The target is an esterase from an unclassified Mesorhizobium.

Target sequence: MTGKSDTTIVLVHGSWGGGWVWDEVVASLTGAGRRILAPTLTGLGDRAHLIHEGIDHELHAEDIVQTIEFADASNIVLVGHSYGGLVASAVACRIPERIRSLVIVDGFLAETGRSIFDLHPEISAITEPLLNPTAPWQMMPLPASAIGLPDGPQARRHDARSRPMPIRTHSTPFREDMARLAAIDRHYIRCTDFPIFAATADKAEREGWRRGDIETGHMVMFTQPGELARGIEDITTMEG

Starting binder sequence: MRRERMSKEELIEELERLKERIKRRDDDDDDDDDADLLIFIIEIILQILKGMNDPSDPDKVAELIKLIRELLR

The predicted pose of the binder on its target:
């Protein structure tokens, strides 16, 4: 697209996921002249063979920075779901000049100096029964039934493709300076049937994030991919 | 002296009781968001326990139950 500013949409998956979680959202994004990237974070999805104890959210942010660098991308709409919201925030803090809009979808709102476990003790509590007994640095995936996916093809796909999550992604403090996001167009999309992020969405709105709500469960890319895609399209076509 | 281990069935039963206490307390309280979150967390833990043969560390699940009870006081 040589006559217009090229927009790149970068989609960052959450815990246990992979780039594959975005397939229906990508199919629903119909805007012309856009590149869409949905990388798989190190140690997850089809990159699960790379898992090791040292993986944390800083390494995952570097995955995304390198993806952006090697794509030569700018004017980016950066979208993070769940844990991916924390990764996306770290990326936006590192390379703010490349980021047009930052979108957190039903996810963590980072605070400098705090880990996910510091911010959400209830997540730490849920993690305890999920630890792999022979590798307790691995958080085993939640089954589809625990996250409200109805029995069927999406639930089976989730259960077949989810992979263990390194615990340091949640236990390592967020070290980027969140003040660096002040000039970035920031959006928070809440999934209203998932209570864990209710207070987080309220806090994001109080702190100046533009808020949207979708009436669905946490795995919105499976349950309402069209509505999520429309929300991302609206952000992408907004005038700066 | 070892701590007495709770069985999976005992953990499930304690979590069900705790969920019912939260529901009774919610009838008397305007702050539905806190109760909804606690009930949701308990339901997730119940689904995990019911889908597993044995939790990875049942003593830690029992400590979580104690913590939730203290938060309800």
């Amino acid at each position: 697209m040589t006559g217009k500013s090229d927009t790149t949409i970068v989609l960052v998956h959450g815990s246990w996921g992979g780039g594959w979680v975005w397939d229906e959202v990508v199919a629903s994004l119909t805007g012309a002249g856009r590149r869409i990237l949905a990388p798989t974070l190190t140690g997850l999805g089809d990159r699960a063979h790379l898992i090791h104890e040292g993986i944390d959210h800083e390494l995952h942010a570097e995955d995304i920075v390198q993806t952006i660098e090697f794509a030569d991308a700018s004017n980016i709409v950066l979208v993070g779901h769940s844990y991916g919201g924390l990764v996306a925030s770290a990326v936006a803090c590192r390379i703010p000049e490349r980021i047009r809009s930052l979108v957190i979808v039903d996810g963590f709102l980072a605070e400098t100096g705090r880990s996910i476990f510091d911010l959400h003790p209830e997540i730490s509590a849920i993690t305890e029964p999920l630890l792999n007994p022979t590798a307790p640095w691995q958080m085993m995936p939640l089954p589809a039934s625990a996250i409200g996916l109805p029995d069927g093809p999406q639930a089976r796909r989730h259960d077949a493709r989810s992979r263990p999550m390194p615990i340091r992604t949640h236990s390592t403090p967020f070290r980027e300076d969140m003040a660096r996001l002040a000039a970035i167009d920031r959006h928070y999309i809440r999934c209203t049937d998932f209570p864990i992020f209710a207070a987080t969405a309220d806090k994001a709105e109080r702190e100046g994030w533009r808020r949207g709500d979708i009436e669905t469960g946490h795995m919105v890319m499976f349950t309402q991919p069209g509505e999520l895609a429309r929300g991302i399209e609206d952000i992408t076509t907004m005038e700066g | 002296m070892r701590r007495e281990r709770m069985s999976k069935e005992e953990l499930i039963e304690e979590l069900e009781r705790l969920k019912e206490r939260i529901k009774r307390r919610d009838d008397d309280d305007d702050d539905d968001d806190d109760a909804d979150l606690l009930i949701f967390i308990i339901e997730i833990i119940l689904q995990i326990l019911k889908g597993m043969n044995d939790p990875s560390d049942p003593d830690k699940v029992a400590e979580l139950i104690k913590l939730i009870r203290e938060l309800l006081r």

All structures and shifts in binding described here come from computation, not from measurement.

## Step 1: Positions 37, 41, 48 and 64

Q: The starting binder is the first template, the best design so far. How does it respond to Leu37→Val, Ile41→Asp and Ile48→Leu in helix 2, plus Leu64→Ile in helix 3?

A: It ranks worse, so the template stays. Originally, Leu37 rests on target Pro195 and Ile196, Ile41 on Glu122, Ile48 on Pro129, Leu130 and Leu142, and Leu64 on Ala125. The variant cannot be placed reliably, though repulsion between Asp41 and target Glu122 is a plausible cause.

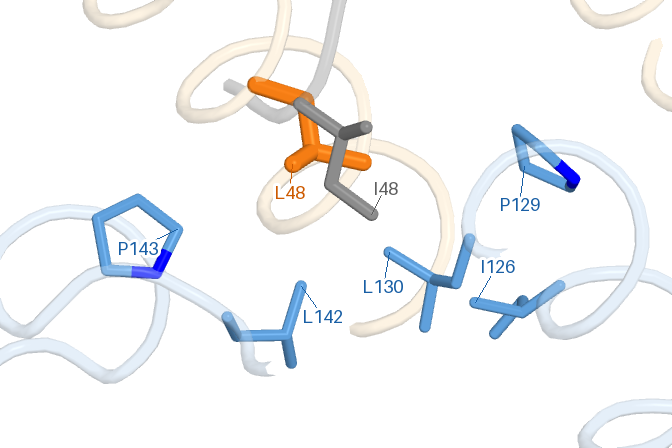
Ile48→Leu near target Pro129, Leu130 and Leu142, with the old side chain gray, the new one orange and target residues blue. In every panel, a dashed line is a polar contact in that particular model; the text goes by what most predictions agree on, which may be fewer bonds.

## Step 2: Positions 37 and 40

Q: What follows from Leu37→Asn and Phe40→Leu, both in helix 2?

A: The pair ranks worse and is dropped. In the template, both residues cover target Pro195 and Ile196, and Phe40 also meets Phe194. No dependable bound structure emerges, but a polar amide and a smaller side chain may cover this hydrophobic patch poorly.

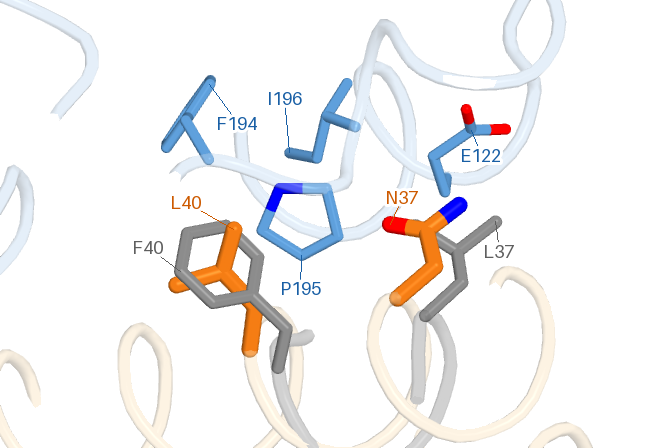
Phe40→Leu and Leu37→Asn beside target Phe194, Pro195 and Ile196.

## Step 3: Positions 35, 41, 51 and 60

Q: How do Ala35→Leu, Ile41→Val and Gly51→Gln in helix 2 fare with Lys60→Arg in helix 3?

A: The design ranks better and becomes the template. Val41 keeps the contact with target Glu122 and adds Ile126. Where glycine offered no side chain, Gln51 lies against target Pro143 and hydrogen-bonds to Ser145. Arg60 trades the lysine's salt bridge with target Glu128 for contact with Leu131, while Leu35 stays off the interface. Binder Leu67 and Leu71 also engage, so broader coverage may explain the gain.

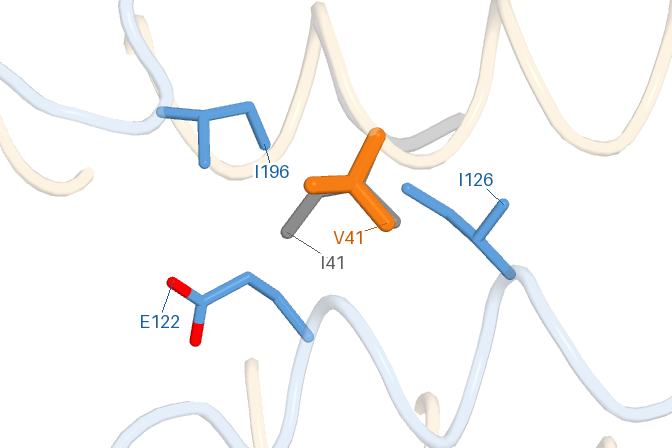
Ile41→Val with target Glu122, Ile126 and Ile196.

## Step 4: Positions 63 and 67

Q: What happens with Glu63→Lys and Leu67→Met in helix 3?

A: This version ranks better, and both changes carry forward. Glu63 held a negative charge near target Glu128, whereas Lys63 forms a salt bridge with it, probably turning repulsion into attraction. Met67 retains the contacts with target Ala125 and Glu128 and reaches Ser124. Binder Arg60 also gains hydrogen bonds to the target backbone at Glu128 and Leu131.

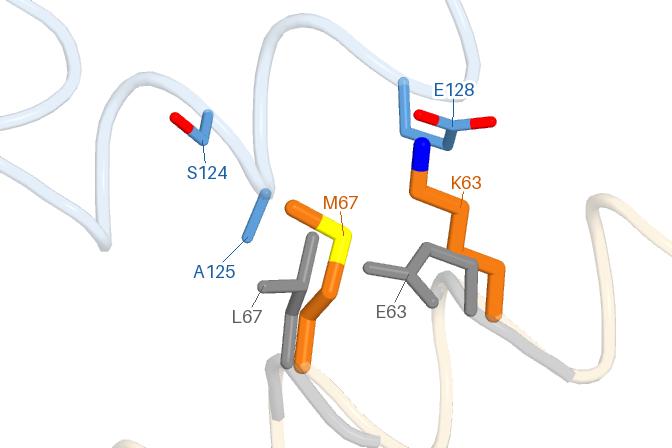
Leu67→Met and Glu63→Lys near target Ser124, Ala125 and Glu128.

## Step 5: Positions 37, 44, 49 and 73

Q: Where do Leu37→Ala, Ile44→Met and Leu49→Ile in helix 2, with Arg73→Glu at the chain's end, leave the design?

A: It ranks better and takes over as template. Ile44 met only target Ile126, but the longer, flexible Met44 also reaches Leu142 and Ala146, a likely source of the gain. Ala37 keeps target Pro195 while giving up Ile196. Position 49 still just grazes target Pro129, and position 73 makes no lasting contact.

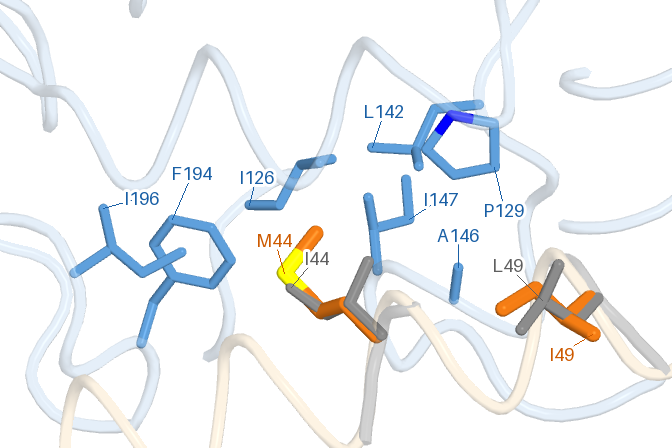
Ile44→Met and Leu49→Ile with target Ile126, Pro129, Leu142 and Ala146.

## Step 6: Positions 20, 37, 39 and 40

Q: What comes of Glu20→Asp in helix 1 with Ala37→Leu, Ile39→Val and Phe40→His in helix 2?

A: The result ranks about the same, and the template is kept. His40 covers target Phe194, Pro195 and Ile196 as phenylalanine did, suggesting that this patch accepts some polarity. Leu37 touches target Ile196 in place of Pro195, and positions 20 and 39 remain outside the interface.

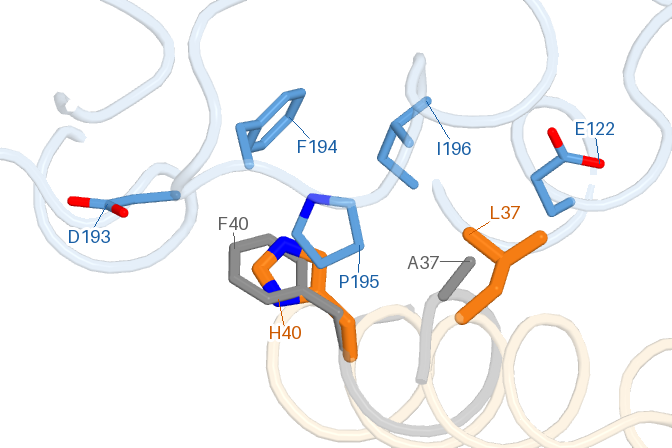
Phe40→His and Ala37→Leu beside target Phe194, Pro195 and Ile196.

## Step 7: Positions 40, 41, 45 and 64

Q: How does the template take Phe40→Tyr, Val41→Phe and Ile45→Ser in helix 2, plus Leu64→Ala?

A: The variant ranks far worse and is discarded. Ile45 sat against target Ala125 and Ile126, and Leu64 against Ala125, Glu128 and Pro129; their small replacements hardly reach this target helix. Binder Arg60 loses its backbone hydrogen bonds too. Tyr40 preserves the old contacts and Phe41 adds target Ile123 and Ile196, apparently without making up for the losses.

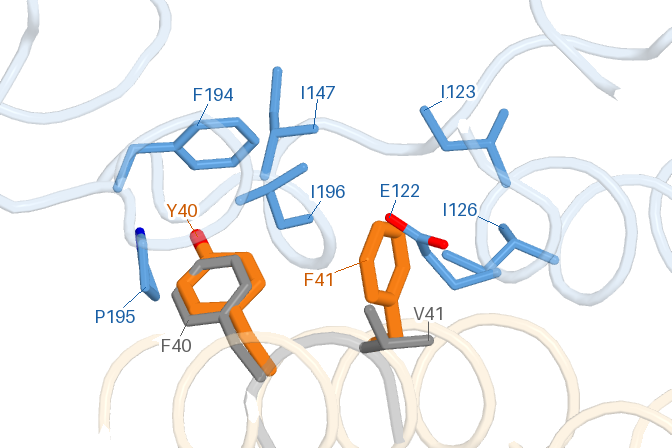
Phe40→Tyr and Val41→Phe among target Glu122, Ile123, Ile126, Phe194 and Ile196.

## Step 8: Positions 34, 40, 41 and 64

Q: What about Asp34→Gly, Phe40→Met and Val41→Ile in helix 2, together with Leu64→Met?

A: Together they rank worse, and none is kept. Both methionines preserve their predecessors' contacts, and Ile41 adds target Ile196. However, binder Arg60 loses its salt bridge and backbone hydrogen bond with target Glu128. That may be the cost, or glycine may loosen helix 2 where Asp34 only brushed the target.

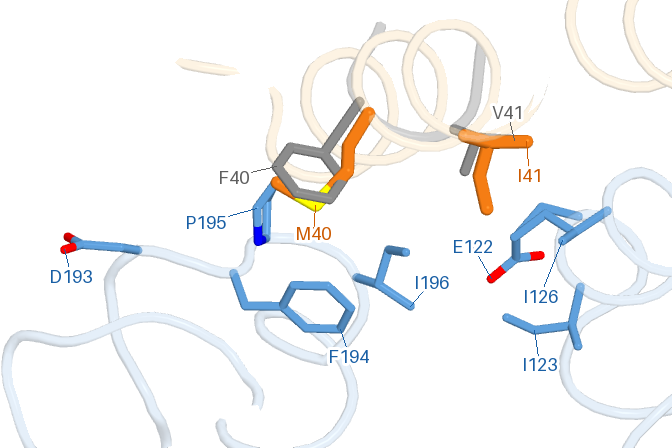
Phe40→Met and Val41→Ile near target Glu122, Ile126, Phe194 and Ile196.

## Step 9: Positions 36, 37, 45 and 68

Q: How do Asp36→Pro, Ala37→Gln and Ile45→Val in helix 2 combine with Ile68→Asn in helix 3?

A: The combination ranks worse, leaving the template in place. Gln37 and Asn68 gain hydrogen bonds to target Glu122, but the shorter Val45 lets go of target Ala125, and binder Arg60 loses its backbone hydrogen bonds. Proline, which lacks a backbone amide hydrogen, may also disturb helix 2.

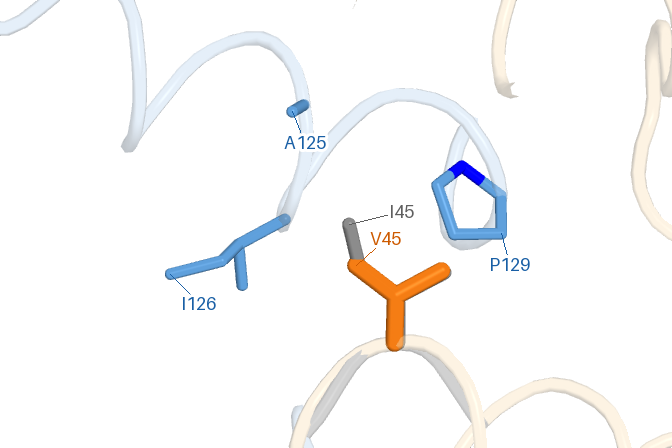
Ile45→Val with target Ala125, Ile126 and Pro129.

## Step 10: Positions 22, 38, 40 and 46

Q: What is the effect of Ile22→Val in helix 1 with Leu38→Lys, Phe40→Lys and Leu46→Met in helix 2?

A: This design ranks better and is the new template. Lys40 lies on target Phe194, Pro195 and Ile196 as the ring did, presumably using its hydrocarbon stem. The other changed residues make no lasting contact. Elsewhere, binder Asp36 gains target Pro195, Met44 gains Phe194 and Gln47 gains Ser145, while Leu64 eases away from Ala125 and Pro129. No single change can be credited.

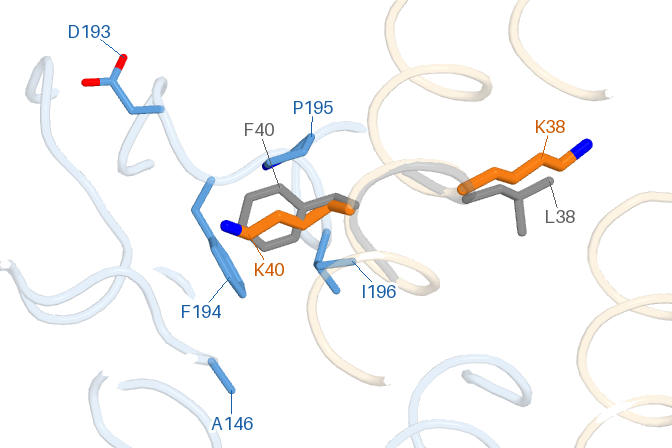
Phe40→Lys and Leu38→Lys, shown with target Phe194, Pro195 and Ile196.

## Step 11: Positions 48, 51, 60 and 63

Q: Where does a design with Ile48→Leu, Gln51→Glu, Arg60→Glu and Lys63→Arg land?

A: It ranks far worse and is set aside. Arg60 held target Glu128 through a salt bridge and a backbone hydrogen bond, whereas Glu60 makes no stable contact, so the charge reversal is the main suspect. Leu48 also loses target Leu142. Glu51 preserves the glutamine's contacts, and Arg63 still pairs with target Glu128.

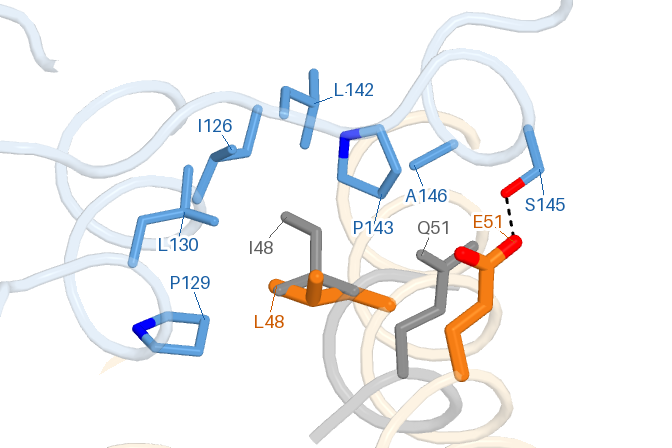
Ile48→Leu and Gln51→Glu near target Pro129, Leu130, Leu142, Pro143 and Ser145.

## Step 12: Positions 36, 40, 41 and 64

Q: What do Asp36→Ile, Lys40→Met, Val41→Ile and Leu64→Val produce?

A: The variant ranks worse, so the template stands. Positions 36 and 40 keep their partners, Ile41 adds target Ile196, and Val64 settles on target Glu128. Binder Asp33 even exchanges its closeness to target Asp202 for a salt bridge with Arg190. These contacts do not explain the decline.

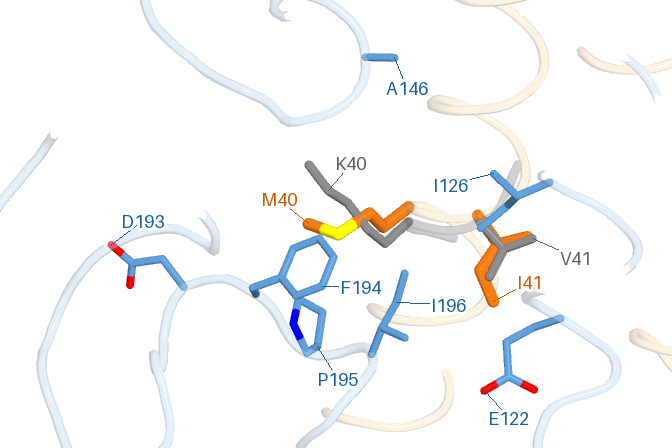
Lys40→Met and Val41→Ile with target Glu122, Ile126, Phe194 and Ile196.

## Step 13: Positions 36, 40, 47 and 51

Q: How do Asp36→Lys, Lys40→Phe, Gln47→Thr and Gln51→Glu, all in helix 2, compare with the template?

A: They rank roughly level with it and are not adopted. Each keeps its predecessor's partners, including target Ser145 and Ala146 for Thr47, although binder Met44 loses target Phe194. Lysine therefore seems dispensable at position 40, and Glu51 looks an unlikely sole cause of the drop in step 11.

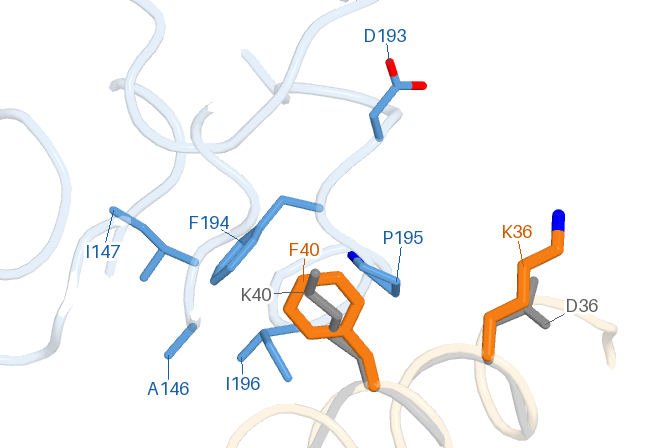
Lys40→Phe and Asp36→Lys beside target Phe194, Pro195 and Ile196.

## Step 14: Positions 37 and 64

Q: What happens when Ala37→Ser accompanies Leu64→Phe?

A: The pair ranks far worse and is rejected. Phe64 presses on target Ala125 and Pro129, which leucine only skimmed, and the binder shifts. Binder positions 36 and 37 leave target Pro195, and Asp33 leaves Ala198, although Met44, Gln51 and Met52 find new contacts. The bulky ring may pry the binder out of position, but serine's part cannot be separated.

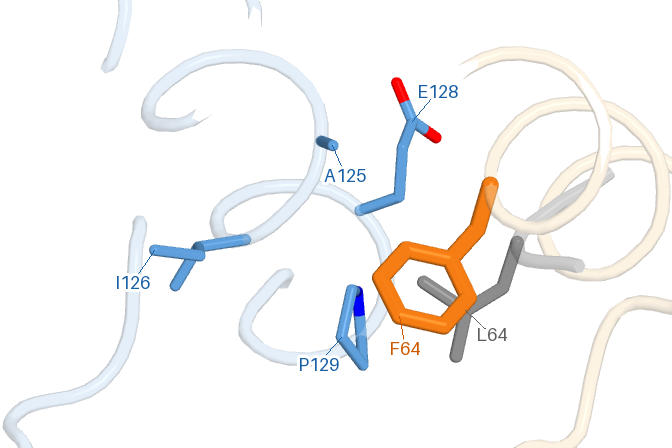
Leu64→Phe near target Ala125, Ile126, Glu128 and Pro129.

## Step 15: Positions 13 and 21

Q: What results from Glu13→Ala and Arg21→Ala in helix 1?

A: The ranking is essentially unchanged, and the template remains. Neither position engages the target before or after, which probably explains why.

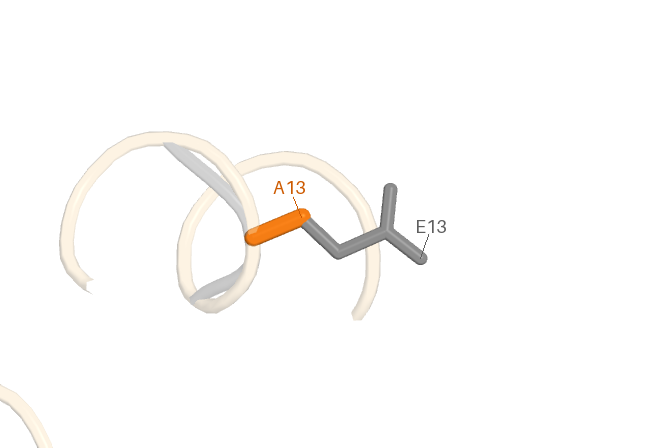
Glu13→Ala, with no target residue near enough to draw.

## Step 16: Positions 37, 41, 60 and 64

Q: How does the binder fare with Ala37→Arg, Val41→Arg, Arg60→Lys and Leu64→Lys?

A: It ranks far worse, and the changes are dropped. In the template, Ala37 touches target Pro195, Val41 sits against Glu122 and Ile126, Arg60 holds Glu128, and Leu64 skims Ala125 and Pro129. The variant has no trustworthy placement, but long, charged side chains at 37, 41 and 64 plausibly fit these largely nonpolar sites poorly.

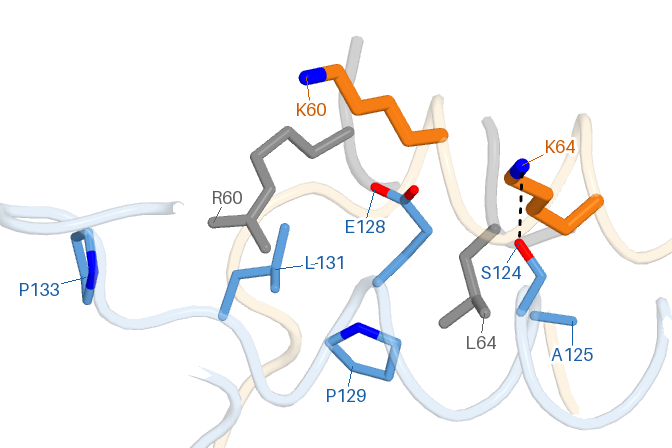
Arg60→Lys and Leu64→Lys with target Ala125, Glu128, Pro129 and Leu131.

## What this target wants

The best design overall is the template from step 10, carrying the changes from steps 3, 4, 5 and 10. It ranks far better than the start, and its interface is predicted with confidence.

Final binder sequence: MRRERMSKEELIEELERLKERVKRRDDDDDDDDDLDAKIKVIEMIMQIIKQMNDPSDPDRVAKLIKMIRELLE

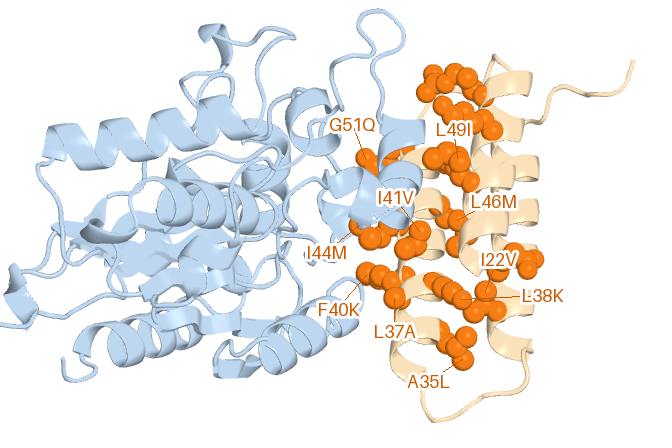
The final complex, with the target pale blue, the binder pale orange and side chains that differ from the start as orange spheres.

The predictions favor a hydrophobic strip on binder helix 2: Val41, Met44 and Ile45 around target Ile126, and Ile48 against target Pro129, Leu130, Leu142 and Pro143. Beside it, polar residues at binder positions 47 and 51 suit target Ser145. Position 40 covers target Phe194, Pro195 and Ile196, with lysine, phenylalanine and histidine all appearing acceptable, and alanine is enough at 37.

On helix 3, they favor positive charge toward target Glu128, supplied by Arg60 and Lys63, with nonpolar Met67 and Leu71 lying along the same target helix.

Because changes always come in groups, the warnings are inferences. The predictions disfavor acidic residues at binder positions 60 and 63, charged or bulky ones at 41, smaller ones at 45, and glycine or proline at 34 and 36, respectively. Every design with Leu48, Met40 or a replacement for Leu64 also ranks worse, so the template's residues are the safer choices there.